# Mutating a nanobody against a Rhodothermus marinus nucleotidyltransferase

The target is a nucleotidyltransferase family protein from Rhodothermus marinus, possibly a single domain of it. The site combines helical surface, strands and neighboring loops.

Target sequence: MQTNTVELAEVLRQAVAILKAFGVRKVVLFGSAARGKPEISLQLGDLDLACEGLPATRFFEALGRLLRTLPIPVDLIDLEDPALPQTLRARVLQEGIILYEEDTPDAASVGN

Starting nanobody: EVQLVESGGGLVQAGGSLRLSCVASGITISGHMMAWYRQPPGNERDWVATIRYSGTLYADSVKGRFTVSRDNAKNTLYLQMNSLEPEDTATYYCWDIYNKIWGQGTLVTVSS

Backbone model:
């Protein structure tokens, strides 16, 4: 077993736990780790995460917590960022791996 | 060919200032989430600063002394470094978070 695979899974669990504490609704892994190249994804700045439901005012607080806590650097992008290029957003959602998504009942379920 | 090229490093005395540039070619970095990292001699690469459309975030060790900015017309990211300390000695790298491209680095040496 390669140690990188085991370490990546633990890093991802920690990242999701941190982001959930900020109230995100969804966490997506993308980039080389999502394409099955774990050795590349563990390079500095190569672990790529995207999220939905992170208040814009807390984005840098969340990013700072990830960078200070995780044993490797991560990049975090906000899928709800109006400045995010639409082609990148589409690629992340099409090619990414959902690590976490809260169960959001539809309006009919919740409203009754 | 897509690349990021850092420049502006050199030898400077403590208390001095330097301005680093990161020029992108083959891609447009306007609106991109970008970062600066540094690798001190004999140490691992450390995060320095991140910029996106909505603001900037700095590592505690450089906050108040370093300023990241960009000039979209020149396709260039900058790091203004003031009140330099010997502990700021490192090779500095720019990183395009959206395209996953590192620059080659520029060496900054701060002498006492």
């Amino acid at each position: 077993m390669q140690t990188n695979t085991v370490e990546l899974a633990e890093v991802l669990r920690q990242a999701v736990a941190i982001l959930k504490a900020f109230g995100v609704r969804k966490v997506v892994l993308f980039g080389s780790a999502a394409r099955g190249k774990p050795e590349i994804s563990l390079q500095l700045g190569d672990l790529d995460l995207a999220c939905e439901g992170l208040p814009a005012t807390r984005f840098f607080e969340a990013l700072g917590r990830l960078l200070r806590t995780l044993p490797i650097p991560v990049d975090l992008i906000d899928l709800e960022d109006p400045a995010l290029p639409q082609t990148l957003r589409a690629r992340v959602l099409q090619e990414g791996i959902i690590l976490y998504e809260e169960d959001t009942p539809d309006a009919a379920s919740v409203g009754n | 060919e897509v690349q990021l090229v850092e420049s502006g490093g050199g030898l400077v005395q403590a208390g001095g200032s330097l301005r680093l540039s990161c020029v992108a070619s083959g891609i447009t970095i306007s609106g991109h989430m970008m970062a600066w990292y540094r690798q001190p001699p004999g140490n691992e690469r450390d995060w320095v600063a991140t910029i996106r459309y909505s603001g900037t975030l700095y590592a505690d060790s450089v906050k108040g002394r370093f300023t990241v900015s960009r000039d979209n017309a020149k396709n260039t990211l900058y790091l203004q470094m003031n009140s330099l300390e010997p502990e700021d000695t490192a090779t500095y790298y720019c990183w395009d978070i959206y395209n996953k491209i590192w620059g080659q680095g520029t060496l900054v040496t701060v002498s006492s």

Numbering runs sequentially along each chain, without an antibody scheme. The structures are modeled, and every verdict on binding is a prediction drawn from them, not a measurement. Each variant is compared with its parent, the best design so far.

## Tyr53Arg

What happens when arginine replaces Tyr53 in the binder's CDR2? The mutation is predicted to destabilize the complex greatly. Tyrosine lies against target Asp81 and Ala83, whereas the variant has no reliable placement. A positive charge near an aspartate apparently cannot substitute for the ring.

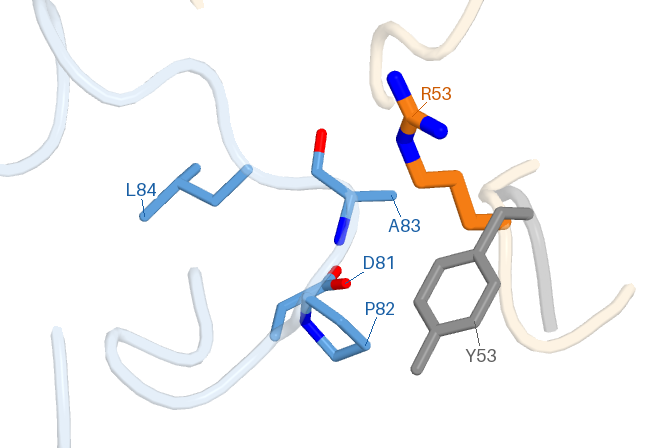
Tyr53Arg laid onto the parent's pose near target Asp81 and Ala83, with the old side chain gray, the new one orange and target residues blue. Each close-up shows one of several predicted models, with close polar atoms joined by dashes; a bond that most other predictions lack is treated as absent in the text.

## Ile97Val

Does shortening Ile97 to valine in CDR3 matter? Predicted stability is essentially unchanged. Both side chains rest against target Asp75, so isoleucine's extra carbon seems dispensable. The parent stays.

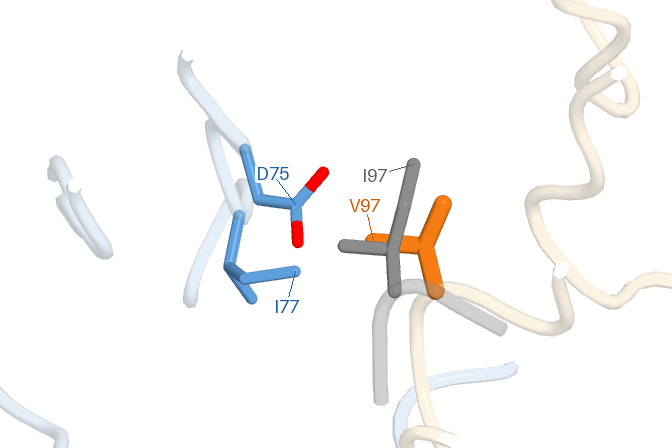
Ile97Val beside target Asp75 and Ile77.

## Thr50Ala

How does alanine fare in place of CDR2's Thr50? It is expected to hurt. Threonine meets target Leu63, and with alanine the binding mode becomes uncertain. The smaller side chain may leave a gap against the helix.

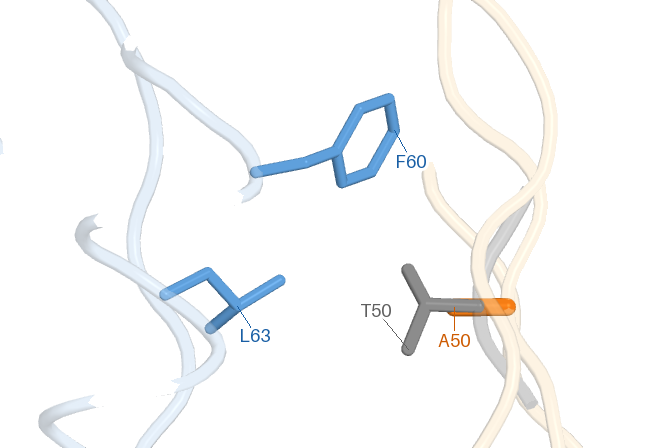
Thr50Ala laid onto the parent's pose near target Phe60 and Leu63.

## Thr56Ile

What follows from swapping Thr56 in CDR2 for isoleucine? The complex is predicted to be much less stable. Threonine only grazes target Phe60, yet the variant finds no dependable pose. So slight a contact does not explain the loss.

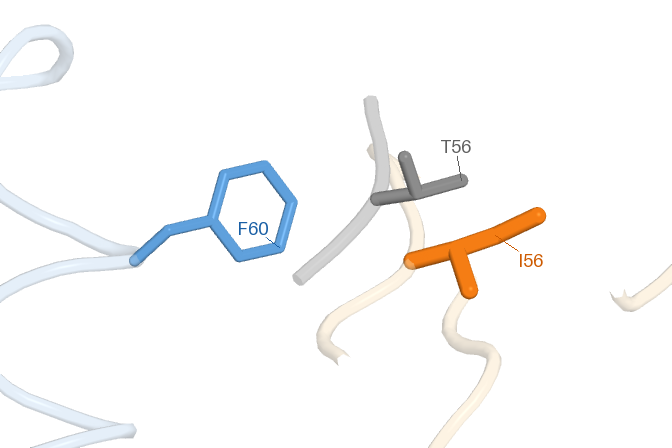
Thr56Ile near target Phe60.

## Tyr98Leu

Can leucine stand in for Tyr98 in CDR3? It is expected to hurt badly. Tyrosine nestles among target Ile77, Leu84, Pro85 and Leu88, while the leucine variant cannot be placed with confidence. Leucine is hydrophobic too, but probably lacks the breadth to cover this patch.

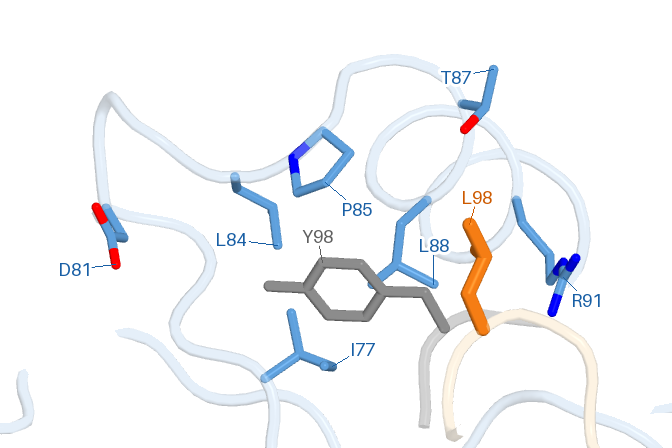
Tyr98Leu with target Ile77, Leu84, Pro85 and Leu88.

## Arg52Tyr

What does tyrosine do in place of CDR2's Arg52? It is predicted to destabilize the complex severely. Arginine lies along target Phe59 and Phe60 and forms salt bridges with Asp78 and Asp81. Tyrosine cannot supply that charge, a likely reason the variant has no settled pose.

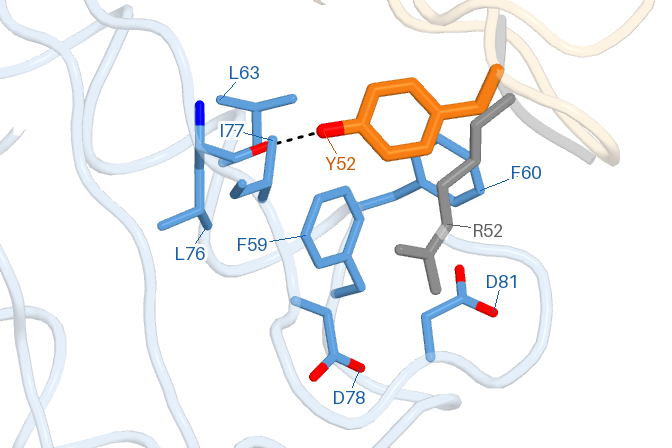
Arg52Tyr among target Phe59, Phe60, Asp78 and Asp81.

## Met33Trp and Thr50Val

How do Met33Trp in CDR1 and Thr50Val in CDR2 perform together? The pair is expected to hurt. In the parent, these positions touch target Phe59 and Leu63 respectively, but the variant's placement is uncertain. Tryptophan's bulk or the missing threonine hydroxyl could be responsible, and the two cannot be separated here.

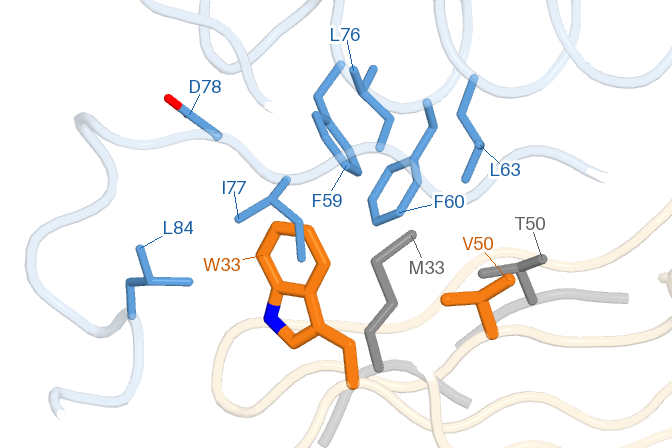
Met33Trp and Thr50Val near target Phe59, Phe60 and Leu63.

## Gly55Asn and Ile97Val

What comes of combining Gly55Asn in CDR2 with Ile97Val? Together they are predicted to stabilize the complex, and this variant becomes the parent. Glycine hardly reaches target Phe60, whereas asparagine rests against it. Val97 keeps its contact with target Asp75.

The neighbors shift too. Binder Leu57 gains target Gly64, while binder Thr50, Arg52 and Tyr53 lose their packing with target Leu63, Phe59 and Asp81 respectively. Since Ile97Val alone is neutral, Asn55 is the likelier source of the gain, though it is not tested by itself.

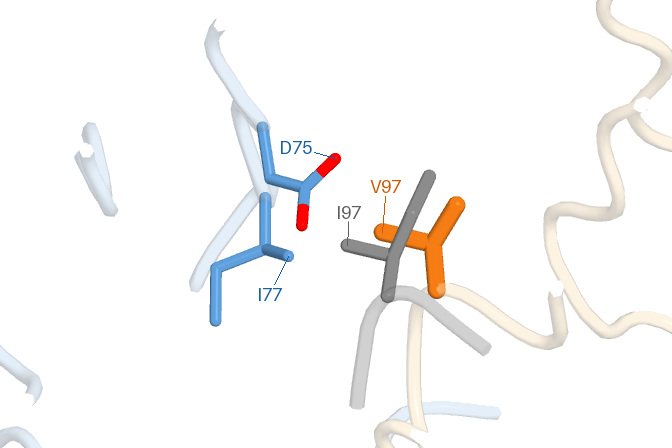
The Ile97Val mutation of this pair, beside target Asp75 and Ile77.

## Arg52Met

Will methionine serve at position 52? A large loss of stability is predicted. In this parent, arginine contacts target Phe60 and pairs with Asp81, while the methionine variant has no trustworthy pose. Methionine is long and flexible but neutral, which again points to the charge.

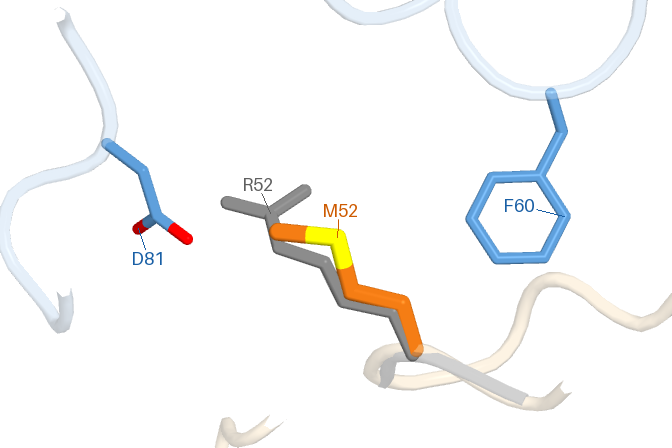
Arg52Met laid onto the parent's pose near target Phe60 and Asp81.

## Tyr53Lys

What is the effect of lysine at position 53? It is expected neither to help nor to hurt appreciably. Tyr53 now only brushes target Ala83, and lysine makes no lasting contact, so there seems little to lose. The parent is kept.

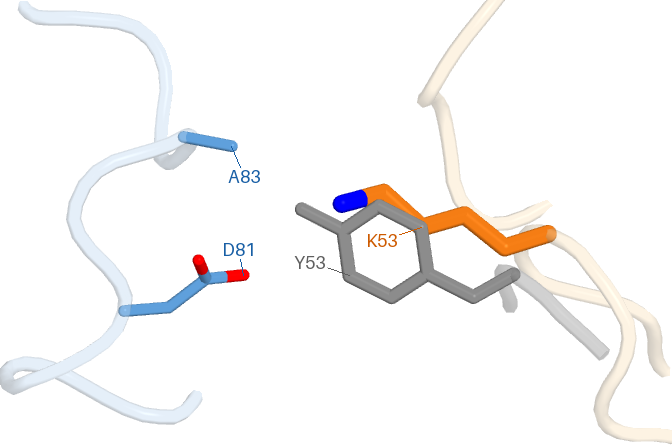
Tyr53Lys near target Asp81 and Ala83.

## Tyr53Arg in the current parent

How does Tyr53Arg behave alongside Asn55 and Val97? It is predicted to destabilize the complex, though less than it does in the starting design. Arginine gives up tyrosine's light touch on target Ala83 and holds no steady contact. Lysine does the same without penalty, so neither charge nor contacts explain the difference.

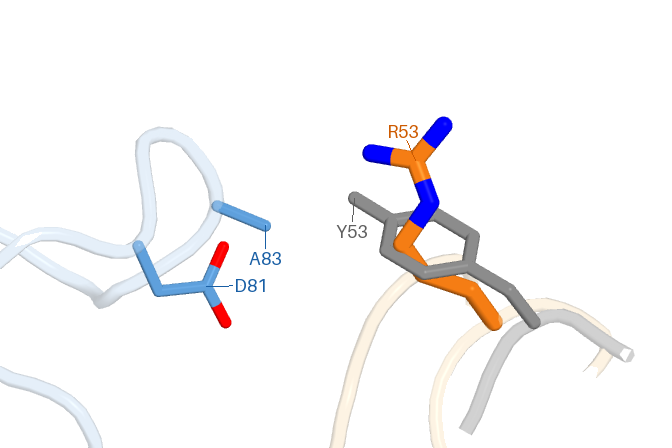
Tyr53Arg near target Asp81 and Ala83.

## Gly31Lys and Tyr98Val

What results from pairing Gly31Lys in CDR1 with Tyr98Val? The combination is expected to hurt greatly. Gly31 skims target Ala83, and lysine finds no regular partner. Tyr98 covers target Ile77, Leu84, Pro85 and Leu88 and, in this parent, hydrogen-bonds to Asp81. Valine reaches only Pro85.

Binder Met33 picks up target Leu63, evidently without compensating. The uncovered patch is a plausible cause, as with Tyr98Leu, but Lys31 may contribute.

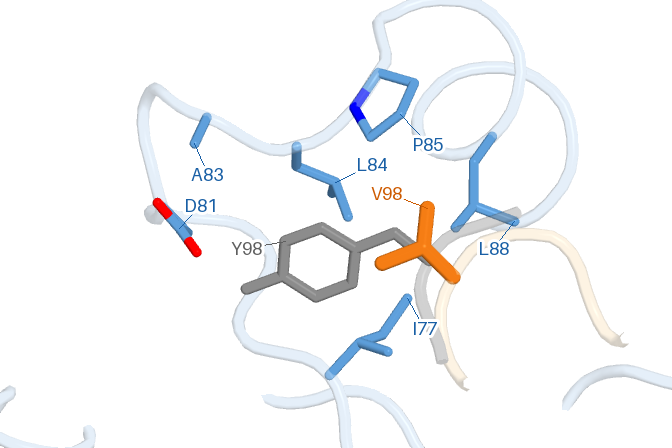
Tyr98Val with target Ile77, Asp81, Leu84, Pro85 and Leu88.

## Asn55Gly and Leu57Glu

How does CDR2 respond to Asn55Gly together with Leu57Glu? The pair is predicted to destabilize the complex sharply. The parent's Asn55 meets target Phe60, and its Leu57 spans Phe60, Leu63 and Gly64. The variant cannot be positioned reliably. It both removes a side chain and puts a charge against nonpolar surface, and either could be costly.

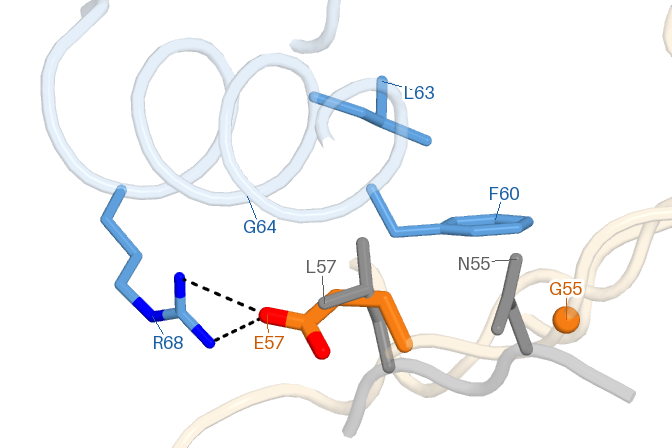
Asn55Gly and Leu57Glu near target Phe60, Leu63, Gly64 and Arg68.

## Gly31Val

What does valine bring to position 31? Predicted stability stays about level. Like glycine, valine only just reaches target Ala83. Elsewhere, binder Arg52 gains packing with target Phe59 and a salt bridge to Asp78, and binder Tyr53 hydrogen-bonds to target Asp81. These additions yield no clear benefit, and the mutation is not carried forward.

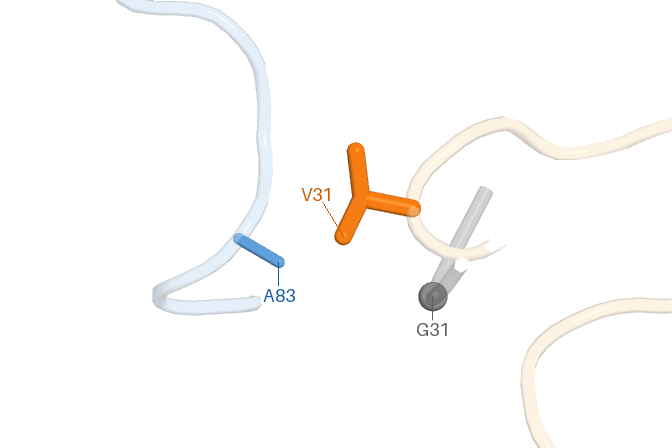
Gly31Val beside target Ala83.

## Tyr98Phe

What happens when Tyr98 becomes phenylalanine? The mutation is predicted to stabilize the complex greatly, making this variant the new parent. The ring still sits among target Ile77, Leu84, Pro85 and Leu88, but the hydrogen bond to Asp81 disappears with the hydroxyl.

Burying a polar group means stripping away its water, and that hydrogen bond may not repay the cost. Together with the leucine and valine variants, this suggests that the patch prefers a broad, wholly nonpolar ring.

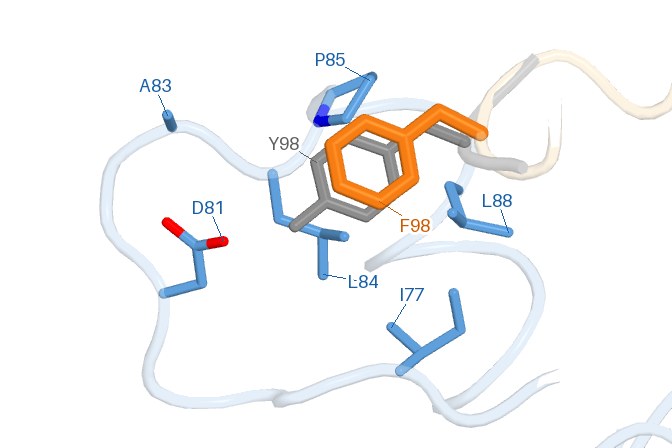
Tyr98Phe with target Ile77, Asp81, Leu84, Pro85 and Leu88.

## Arg52Lys

Can lysine take over from Arg52? The swap is expected to hurt. Lysine keeps both the contact with target Phe60 and the salt bridge to Asp81, and binder Phe98 even gains target Ala83. The contacts alone do not account for the decline. Arginine's flat guanidinium group may suit the neighboring ring and carboxylate better than lysine's compact amine.

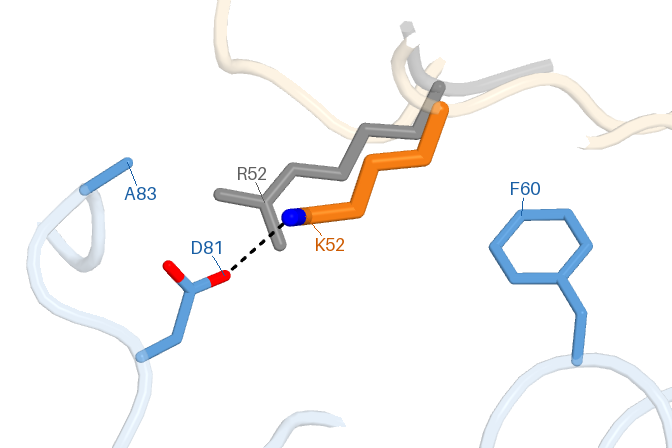
Arg52Lys near target Phe60, Asp81 and Ala83.

## Arg52Ala and Val97Ile

What do Arg52Ala and Val97Ile do in combination? The complex is predicted to be far less stable. The parent's Arg52 engages target Phe60 and Asp81, and its Val97 touches Asp75, but the variant has no convincing pose. Isoleucine and valine are interchangeable in the starting design, so suspicion falls mainly on losing arginine.

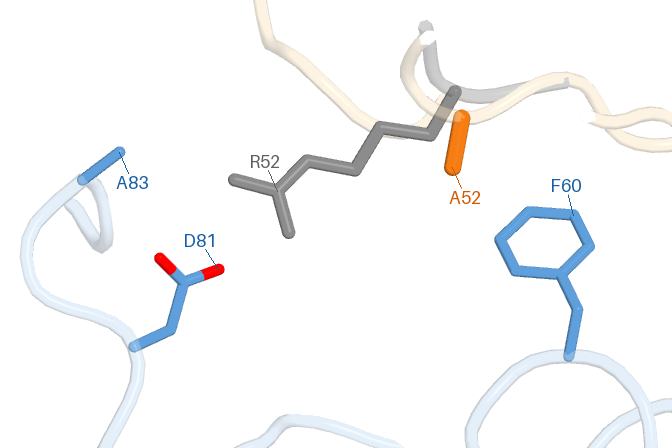
Arg52Ala laid onto the parent's pose near target Phe60, Asp81 and Ala83.

## Leu57Asp

How does aspartate fare in place of Leu57? It is expected to hurt severely. Leucine covers target Phe60, Leu63 and Gly64, and the variant's binding mode is unresolved. A short, charged side chain is probably a poor match for this nonpolar helical face, in keeping with the glutamate variant.

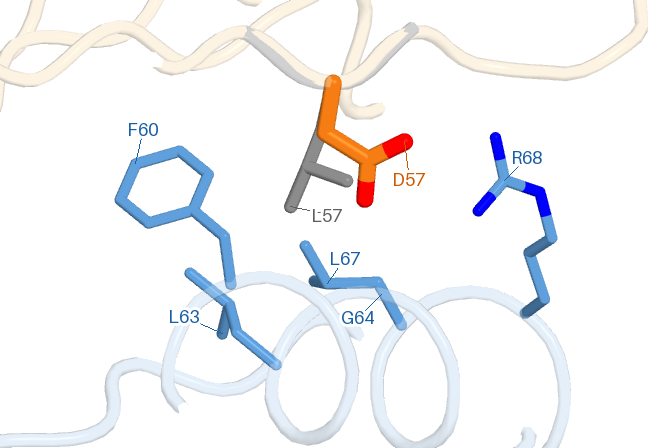
Leu57Asp laid onto the parent's pose near target Phe60, Leu63 and Gly64.

## Ile51Thr and Leu57Phe

What is the outcome of Ile51Thr with Leu57Phe, both in CDR2? They are predicted to destabilize the complex greatly. Ile51 has only marginal contact with target Phe60, while Leu57 lies across Phe60, Leu63 and Gly64. No dependable pose emerges for the variant. Phenylalanine may be too bulky, or threonine may weaken the loop's support, and this pair cannot tell us which.

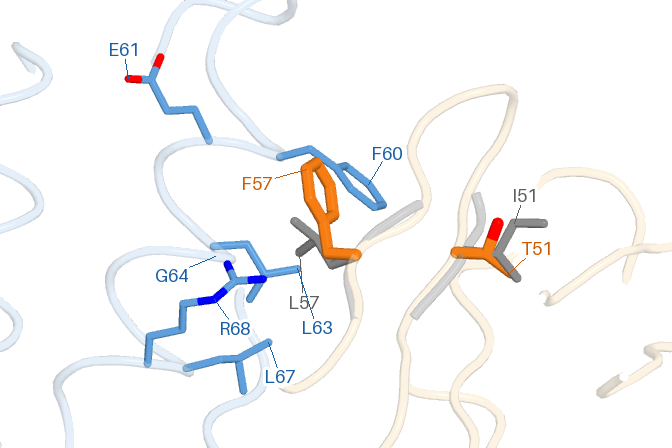
Ile51Thr and Leu57Phe laid onto the parent's pose near target Phe60, Leu63 and Gly64.

## The final design

The best design overall carries Gly55Asn, Ile97Val and Tyr98Phe. Its complex is predicted to be far more stable than the starting one, and its interface is modeled with confidence.

Final nanobody: EVQLVESGGGLVQAGGSLRLSCVASGITISGHMMAWYRQPPGNERDWVATIRYSNTLYADSVKGRFTVSRDNAKNTLYLQMNSLEPEDTATYYCWDVFNKIWGQGTLVTVSS

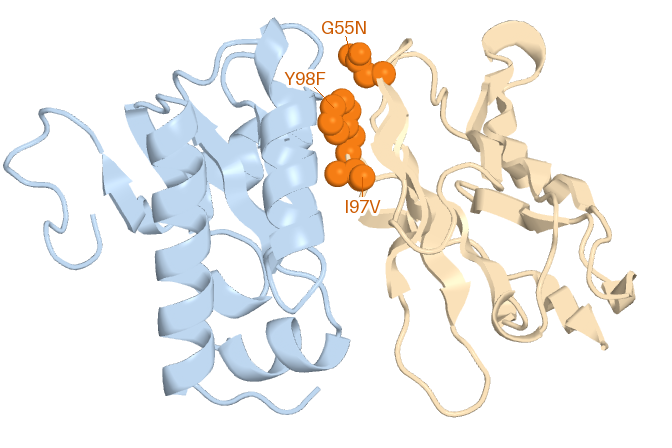
The whole final complex, with the target pale blue, the binder pale orange and the side chains that differ from the start as orange spheres.

## What this target wants from a binder

The predictions favor phenylalanine at binder position 98, against target Ile77, Leu84, Pro85 and Leu88. At 52 they favor arginine, which combines packing on target Phe60 with a salt bridge to Asp81. Along the target helix bearing Phe60, Leu63 and Gly64, they favor leucine at 57, accompanied by Thr50 and probably Asn55. Position 97 accepts valine or isoleucine.

Other modeled contacts complete the interface, although no single mutation tests them. Binder Met33, Tyr37 and Trp47 meet target Phe59, Pro73 and Leu67 respectively. Target Arg68 pairs with binder Asp60 and hydrogen-bonds to the backbone of Tyr58, with the like-charged Lys63 close by. Binder Trp95 hydrogen-bonds to target Asp75, and binder Lys100 bridges to target Asp48 and Asp75.

The predictions disfavor smaller aliphatic side chains at 98, acidic ones at 57, alanine at 50 and every tested replacement of Arg52, especially the neutral ones. Lightly engaged positions also need care: Val31 and Lys53 are tolerated, but Arg53 and Ile56 are expected to hurt.